Client: An arginine sits on a strand of my target, 30S ribosomal protein S2, among tyrosines and valines. I want a nanobody for that surface.

The target, possibly a single domain: MEAKFNRGDIVRILSNEVQPQYVGKIGRISKVYPSYSEKLGNSFVYRVNVGGKLLQGVACERDIELTNK

The starting nanobody: QVQLVESGGGLVQPGRSLRLSCAASGYTFDIFLMAWYRQAPGKQRELVASIFDDGTTNYADSVKGRFTISRDNGKNTVYLQMNSLKPEDTAVYYCNVNAEDYWGQGTQVTVSS

The two are predicted to dock like this:
Amino acid sequence: MEAKFNRGDIVRILSNEVQPQYVGKIGRISKVYPSYSEKLGNSFVYRVNVGGKLLQGVACERDIELTNK
Amino acid sequence: QVQLVESGGGLVQPGRSLRLSCAASGYTFDIFLMAWYRQAPGKQRELVASIFDDGTTNYADSVKGRFTISRDNGKNTVYLQMNSLKPEDTAVYYCNVNAEDYWGQGTQVTVSS
Repeated sequence: MEAKFNRGDIVRILSNEVQPQYVGKIGRISKVYPSYSEKLGNSFVYRVNVGGKLLQGVACERDIELTNK
Repeated sequence: QVQLVESGGGLVQPGRSLRLSCAASGYTFDIFLMAWYRQAPGKQRELVASIFDDGTTNYADSVKGRFTISRDNGKNTVYLQMNSLKPEDTAVYYCNVNAEDYWGQGTQVTVSS
């Protein structure tokens, strides 16, 4: 199973419950973590850097989308 | 089988301190994020504090300067030192691992005069 996003990818933040002020902002994937839940099975979550600051939590696939900006 | 066991809650007077502990067991993969959430009656569960495997910490504004999160990676255990407790800190406190939708029974903290 391969991650949808990779370290270094530029992404737009689509949702963030803990830090909603970052929704719509552009960030960079700083780390990819394998994750497991009974509901979703094996998956990946992502640590995102926006403007030099690491966001507080992790993003799942639906929280971000690739962009070239 | 994954298991999360919270402890350390209790009834205390305002201004006092409590230390919560949570042991995570049954994990066969890396624990990169540990966190404390709380849920007061009639409210949604909210993030209180979190700590990544690299030591990076985050705190809710309402607890900054009063609460300190820490972890012992050798024991897969996370702690919450709660100082200067206020009645509004009254809640069931839950620990969480890797931001997963899996929760234990929690530990009750009640701050009342």

Consultant: Every structure and binding verdict here comes from computation, not experiment. Numbering is sequential along each chain, with no antibody scheme. Each mutant is compared with the best design so far, the reference.

Client: The start has no reliable pose, so no contacts to cite. With Phe29 to Arg in CDR1, plus Ser50 to Tyr and Thr56 to Tyr in CDR2, does it gain or lose affinity?

Consultant: It loses predicted affinity. There is still no dependable pose, and no single change can be blamed.

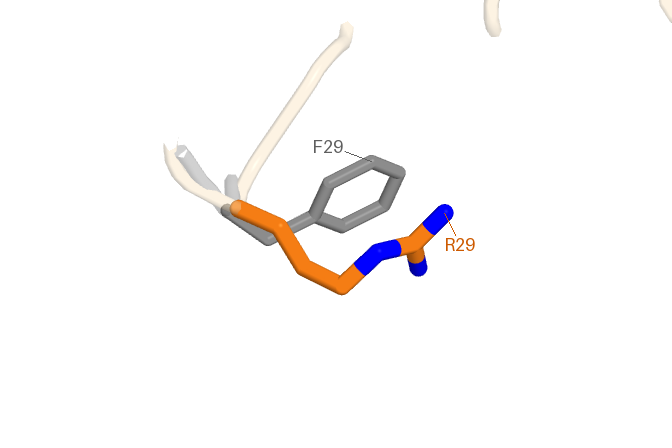
Phe29 to Arg, with the old binder overlaid on the new pose and the old side chain gray, the new orange and target residues blue, though none is near enough to draw. Throughout, dashed lines are the polar contacts of just the one model drawn; some don't hold up in repeat predictions, and the text doesn't count them.

Client: Is Ala99 to Gln, in CDR3 of that same unplaced start, likely to strengthen binding?

Consultant: Yes, likely, and this becomes the reference. A pose emerges, with Gln99 against the target's Gly57 and Val58, hydrogen bonding to the Val58 backbone. Its amide plausibly anchors the binder where alanine's methyl cannot.

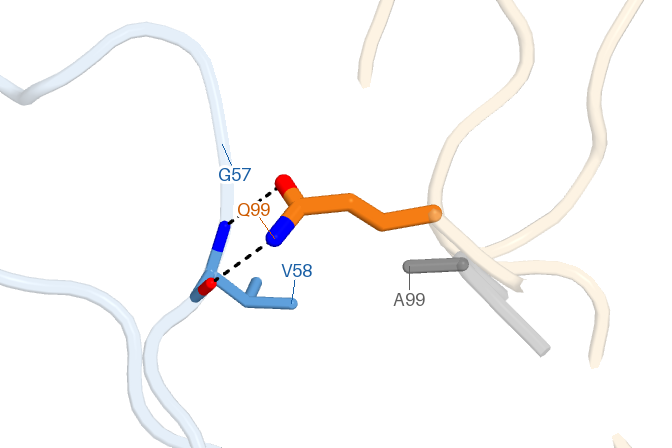
Ala99 to Gln beside the target's Gly57 and Val58.

Client: Tyr59 in CDR2 grazes the target's Gln56. What follows from Tyr59 to Phe?

Consultant: Predicted affinity holds steady, so the reference stays. Phe59 makes no lasting contact, and the binder's Gln99 slips off Gly57. The hydroxyl seems dispensable.

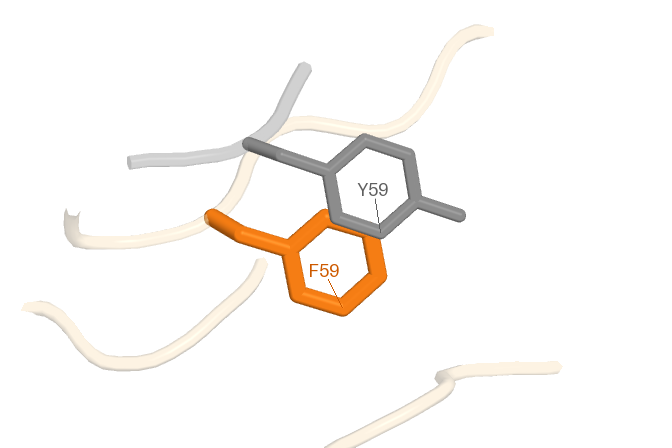
Tyr59 to Phe, with no target residue near enough to draw.

Client: Asp53 in CDR2 hydrogen bonds to the target's Tyr33. Which way does Asp53 to Glu shift affinity?

Consultant: Neither way, by prediction, so Asp stays. The longer Glu keeps that bond, packs against Tyr33 and reaches a salt bridge with the target's Lys31. The binder's Gln99 loses Gly57, perhaps offsetting those gains.

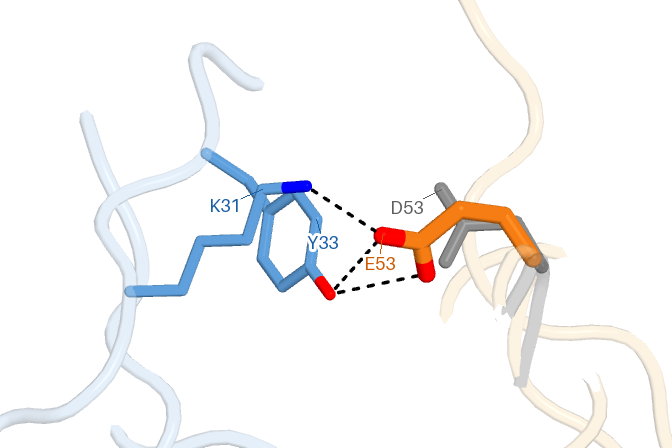
Asp53 to Glu with the target's Lys31 and Tyr33.

Client: Phe32 in CDR1 rests on the target's Tyr33, Val45 and Val58. What's the effect of Phe32 to Lys?

Consultant: Strongly negative in the prediction, with no trustworthy pose left. A charged, flexible chain is presumably a poor cover for that hydrophobic patch.

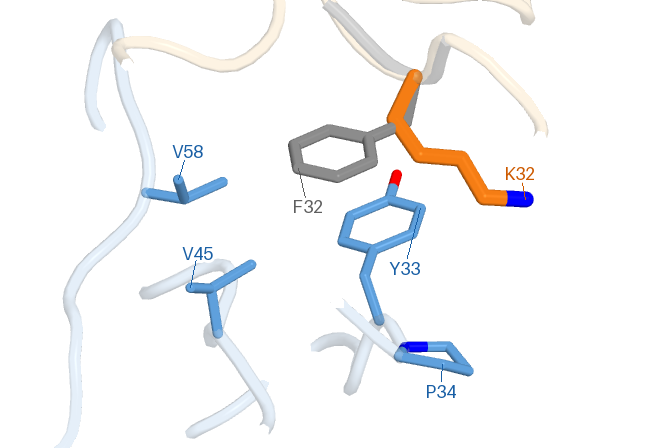
Phe32 to Lys, overlaid on the earlier pose, near the target's Tyr33, Pro34, Val45 and Val58.

Client: Besides Phe32 on that patch, the binder's Phe29 lies against the target's Tyr36, and Thr56 hydrogen bonds to its Arg47. Briefly: Phe29 to Lys, Phe32 to Ser and Thr56 to Val together?

Consultant: They impair predicted binding severely, and the pose becomes uncertain. Losing two aromatic rings and a hydroxyl could explain it, but their shares can't be separated.

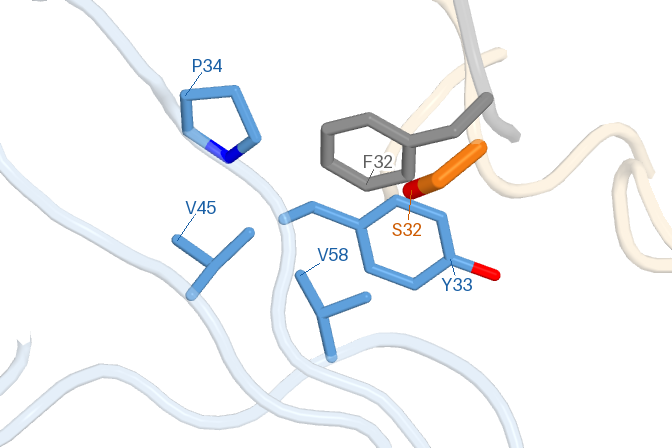
Phe32 to Ser near the target's Tyr33, Pro34, Val45 and Val58.

Client: Does Phe32 to Gln alone, on the same patch, gain or lose?

Consultant: It loses predicted affinity, though less than with Lys, and again lacks a reliable pose. Even an uncharged polar group seems unable to replace the ring.

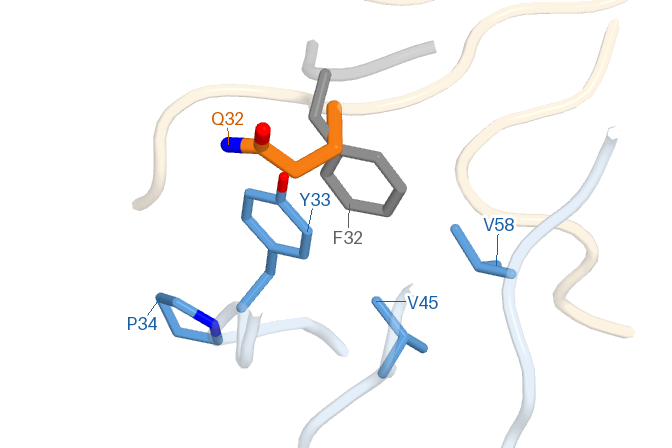
Phe32 to Gln near the target's Tyr33, Pro34, Val45 and Val58.

Client: Is Thr56 to Ile, at the residue bonded to the target's Arg47, likely to strengthen binding?

Consultant: No, probably neutral, so Thr stays. Ile trades the hydrogen bond for packing against the target's Leu54, apparently an even exchange.

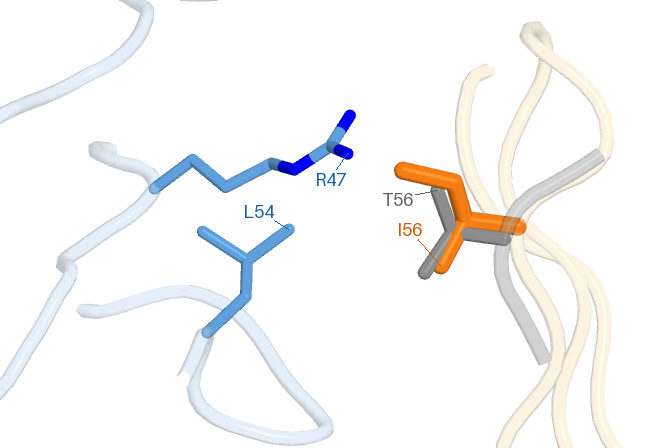
Thr56 to Ile with the target's Arg47 and Leu54.

Client: Phe52 in CDR2 lies across the target's Arg47, Gln56, Gly57 and Val58. Describe the result of Phe52 to Leu.

Consultant: Predicted affinity falls sharply, and no convincing pose remains. Leu is hydrophobic too, so the broad, flat ring probably matters: it can lie close over glycine and against arginine.

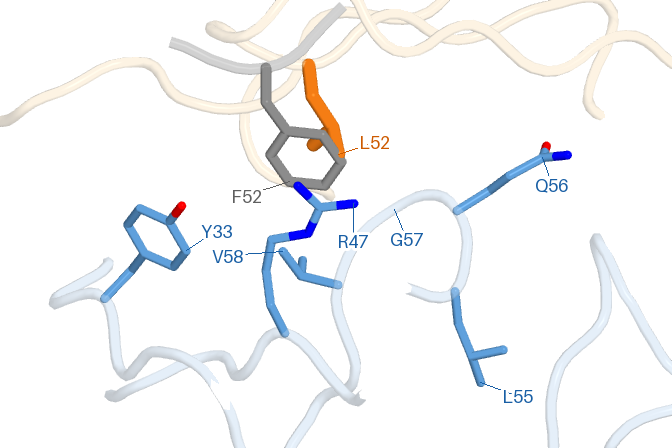
Phe52 to Leu near the target's Tyr33, Arg47 and Leu55 through Val58.

Client: Which way does Tyr59 to Arg move things, given Tyr's light touch on the target's Gln56?

Consultant: Neither way; affinity is likely unchanged, and Tyr stays. Arg59 finds no steady partner, although the binder's Phe52 adds contact with Tyr33. This side chain appears to contribute little.

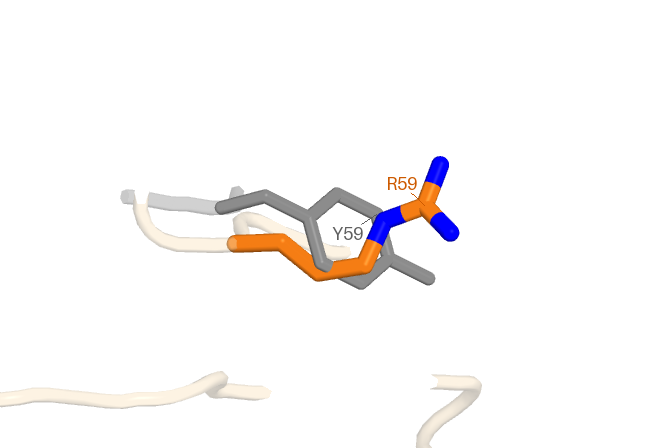
Tyr59 to Arg, with no target residue near enough to draw.

Client: Asn58 in CDR2 packs against the target's Gln56. Asn58 to Gly?

Consultant: Positive, as modelled, making it the reference. Gly only brushes Gln56, and the binder's Gln99 loses Gly57, so contacts don't explain the gain. Relief of crowding or backbone strain is possible.

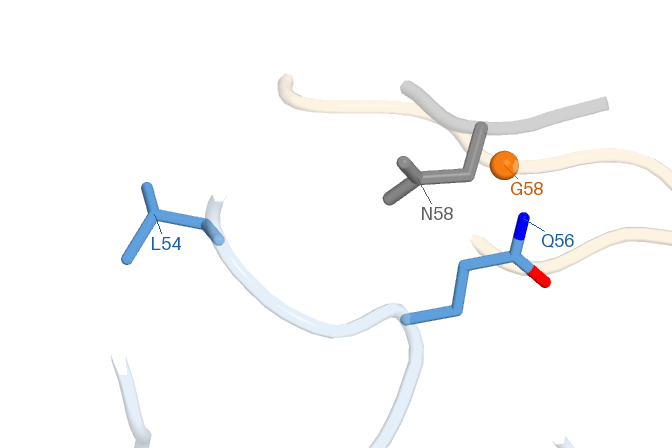
Asn58 to Gly with the target's Leu54 and Gln56.

Client: Glu100 in CDR3 skims the target's Ser35 and Tyr36. Briefly: Glu100 to Leu and binding?

Consultant: It improves predicted binding and is carried forward. Leu lightly touches both, plus Ser37. With contacts so faint, the benefit may come from removing an unpaired charge.

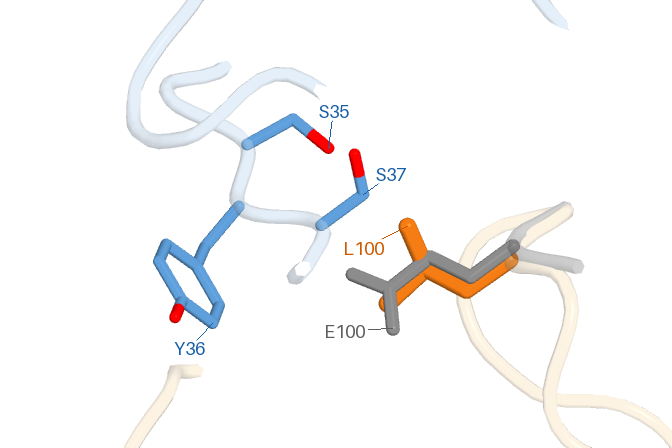
Glu100 to Leu beside the target's Ser35, Tyr36 and Ser37.

Client: The binder's Gln99 packs against the target's Val58 and bonds to its backbone. Does Gln99 to Lys gain or lose?

Consultant: It loses heavily in predicted affinity. Yet Lys keeps both contacts, while the binder's Leu33 gains packing on Val58 and its Thr56 on Arg47. The contacts don't account for this; partly burying a charge might.

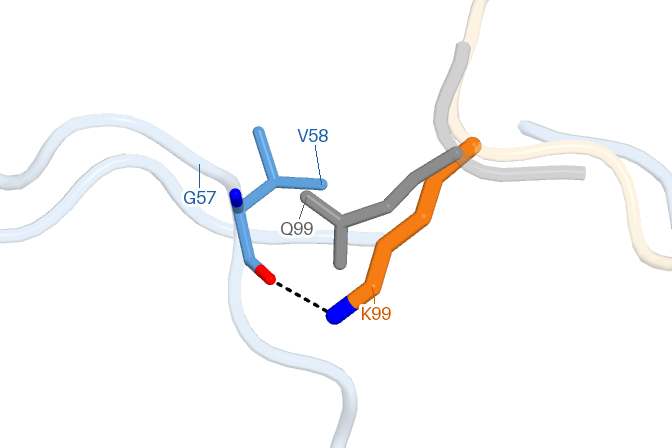
Gln99 to Lys beside the target's Gly57 and Val58.

Client: Asp54 in CDR2 forms a salt bridge with the target's Arg47. Is Asp54 to Gln likely to strengthen binding?

Consultant: No, it probably weakens it greatly, and the pose is no longer dependable. A neutral amide can't balance arginine's charge, which suggests that pairing is central.

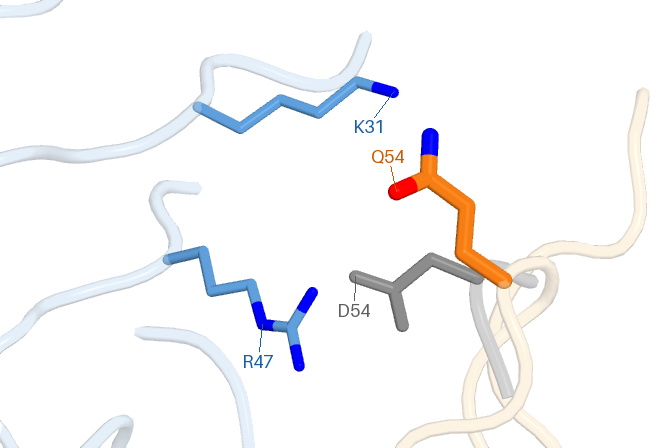
Asp54 to Gln, overlaid on the earlier pose, near the target's Lys31 and Arg47.

Client: Describe the result of Phe52 to Ile, at the ring covering the target's Arg47 and Gln56 through Val58.

Consultant: Predicted affinity falls steeply, with no settled pose. As with Leu, a branched aliphatic chain seems unable to stand in for an aromatic face.

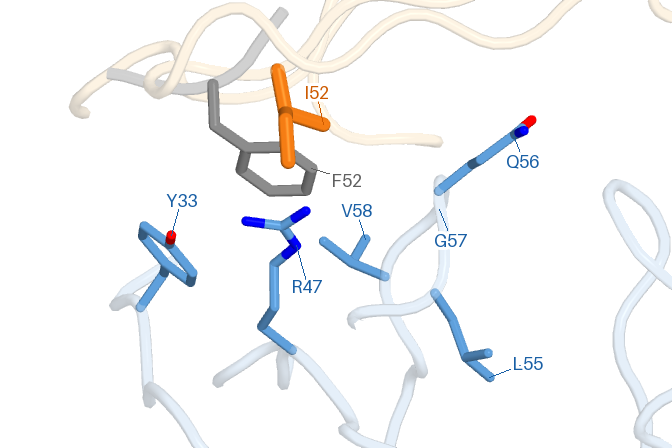
Phe52 to Ile near the target's Tyr33, Arg47 and Leu55 through Val58.

Client: The binder's Asp53 bonds to the target's Tyr33 and Thr56 to its Arg47, while Asp101 in CDR3 has no stable partner. Which direction for Asp53 to Glu, Thr56 to Tyr and Asp101 to Glu together?

Consultant: Upward; affinity likely rises, and all three join the reference. Glu53 pairs with the target's Lys31, while bonding to and packing against Tyr33. Tyr56 lies against the target's Leu54 and bonds to its backbone. Glu101 forms a salt bridge with the target's Lys39, and Gln99 regains Gly57.

Longer side chains may simply reach more partners, but none earns individual credit. Glu53 alone was neutral earlier, and Tyr56 also appeared in the losing first mutant.

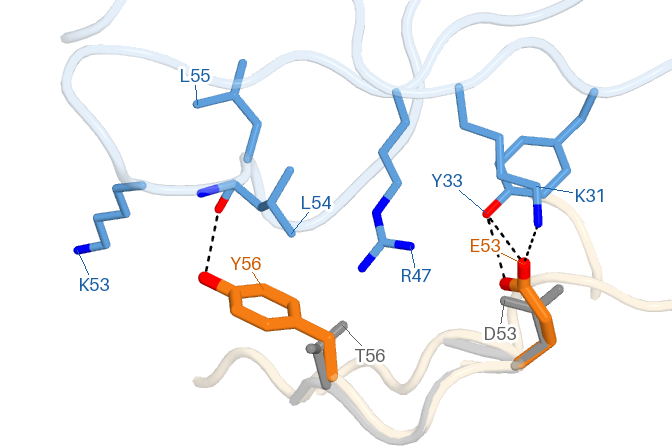
Asp53 to Glu and Thr56 to Tyr with the target's Lys31, Tyr33, Arg47, Lys53, Leu54 and Leu55.

Client: Tyr27 in CDR1 has no steady hold on the target. What's the effect of Tyr27 to Ile?

Consultant: Positive, by prediction, and it is kept. Ile27 has no steady contact either, though the binder's Glu101 gains a hydrogen bond to the target's Ser37. Any benefit is presumably indirect, perhaps through loop shape.

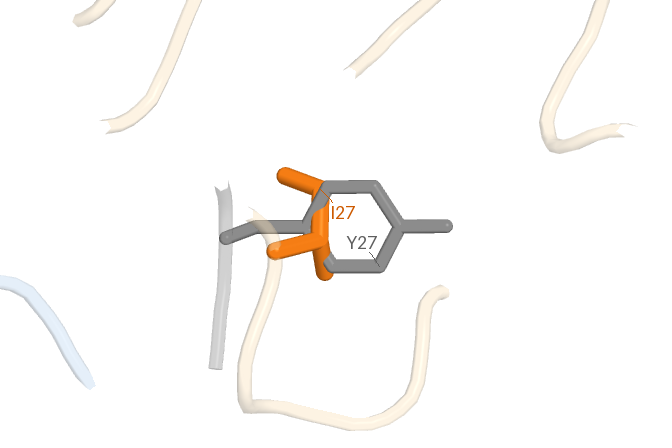
Tyr27 to Ile, with no target residue near enough to draw.

Client: Which design comes out best overall?

Consultant: That last mutant, with far better predicted binding than the start and a confidently modelled interface. It carries Ile27, Glu53, Tyr56, Gly58, Gln99, Leu100 and Glu101.

Its sequence: QVQLVESGGGLVQPGRSLRLSCAASGITFDIFLMAWYRQAPGKQRELVASIFEDGYTGYADSVKGRFTISRDNGKNTVYLQMNSLKPEDTAVYYCNVNQLEYWGQGTQVTVSS

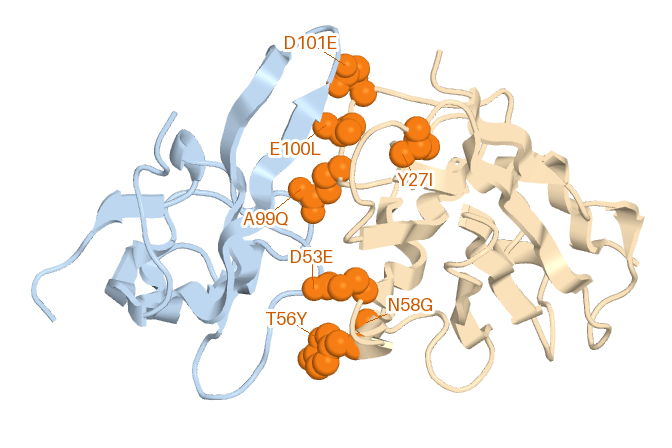
The final complex, with the target pale blue, the binder pale orange and side chains differing from the start as orange spheres.

Client: So what does this target want?

Consultant: The predictions favor two aromatic rings on the binder: Phe32 over the target's Tyr33, Val45 and Val58, and Phe52 across its Arg47 and Gln56 through Val58. They also favor an acid at binder position 54 for Arg47, and a neutral amide at 99 for the Val58 backbone.

Around that core, they favor Gly58, Leu100 and Ile27 in the binder, and Glu53, Tyr56 and Glu101 as a set. In the final model, Glu101 packs against the target's Lys39 rather than forming a salt bridge. Binder position 59 looks tolerant, holding the target's Gln56 through its backbone.

They argue against polar or charged side chains at binder position 32, aliphatic ones at 52, a neutral amide at 54 and lysine at 99.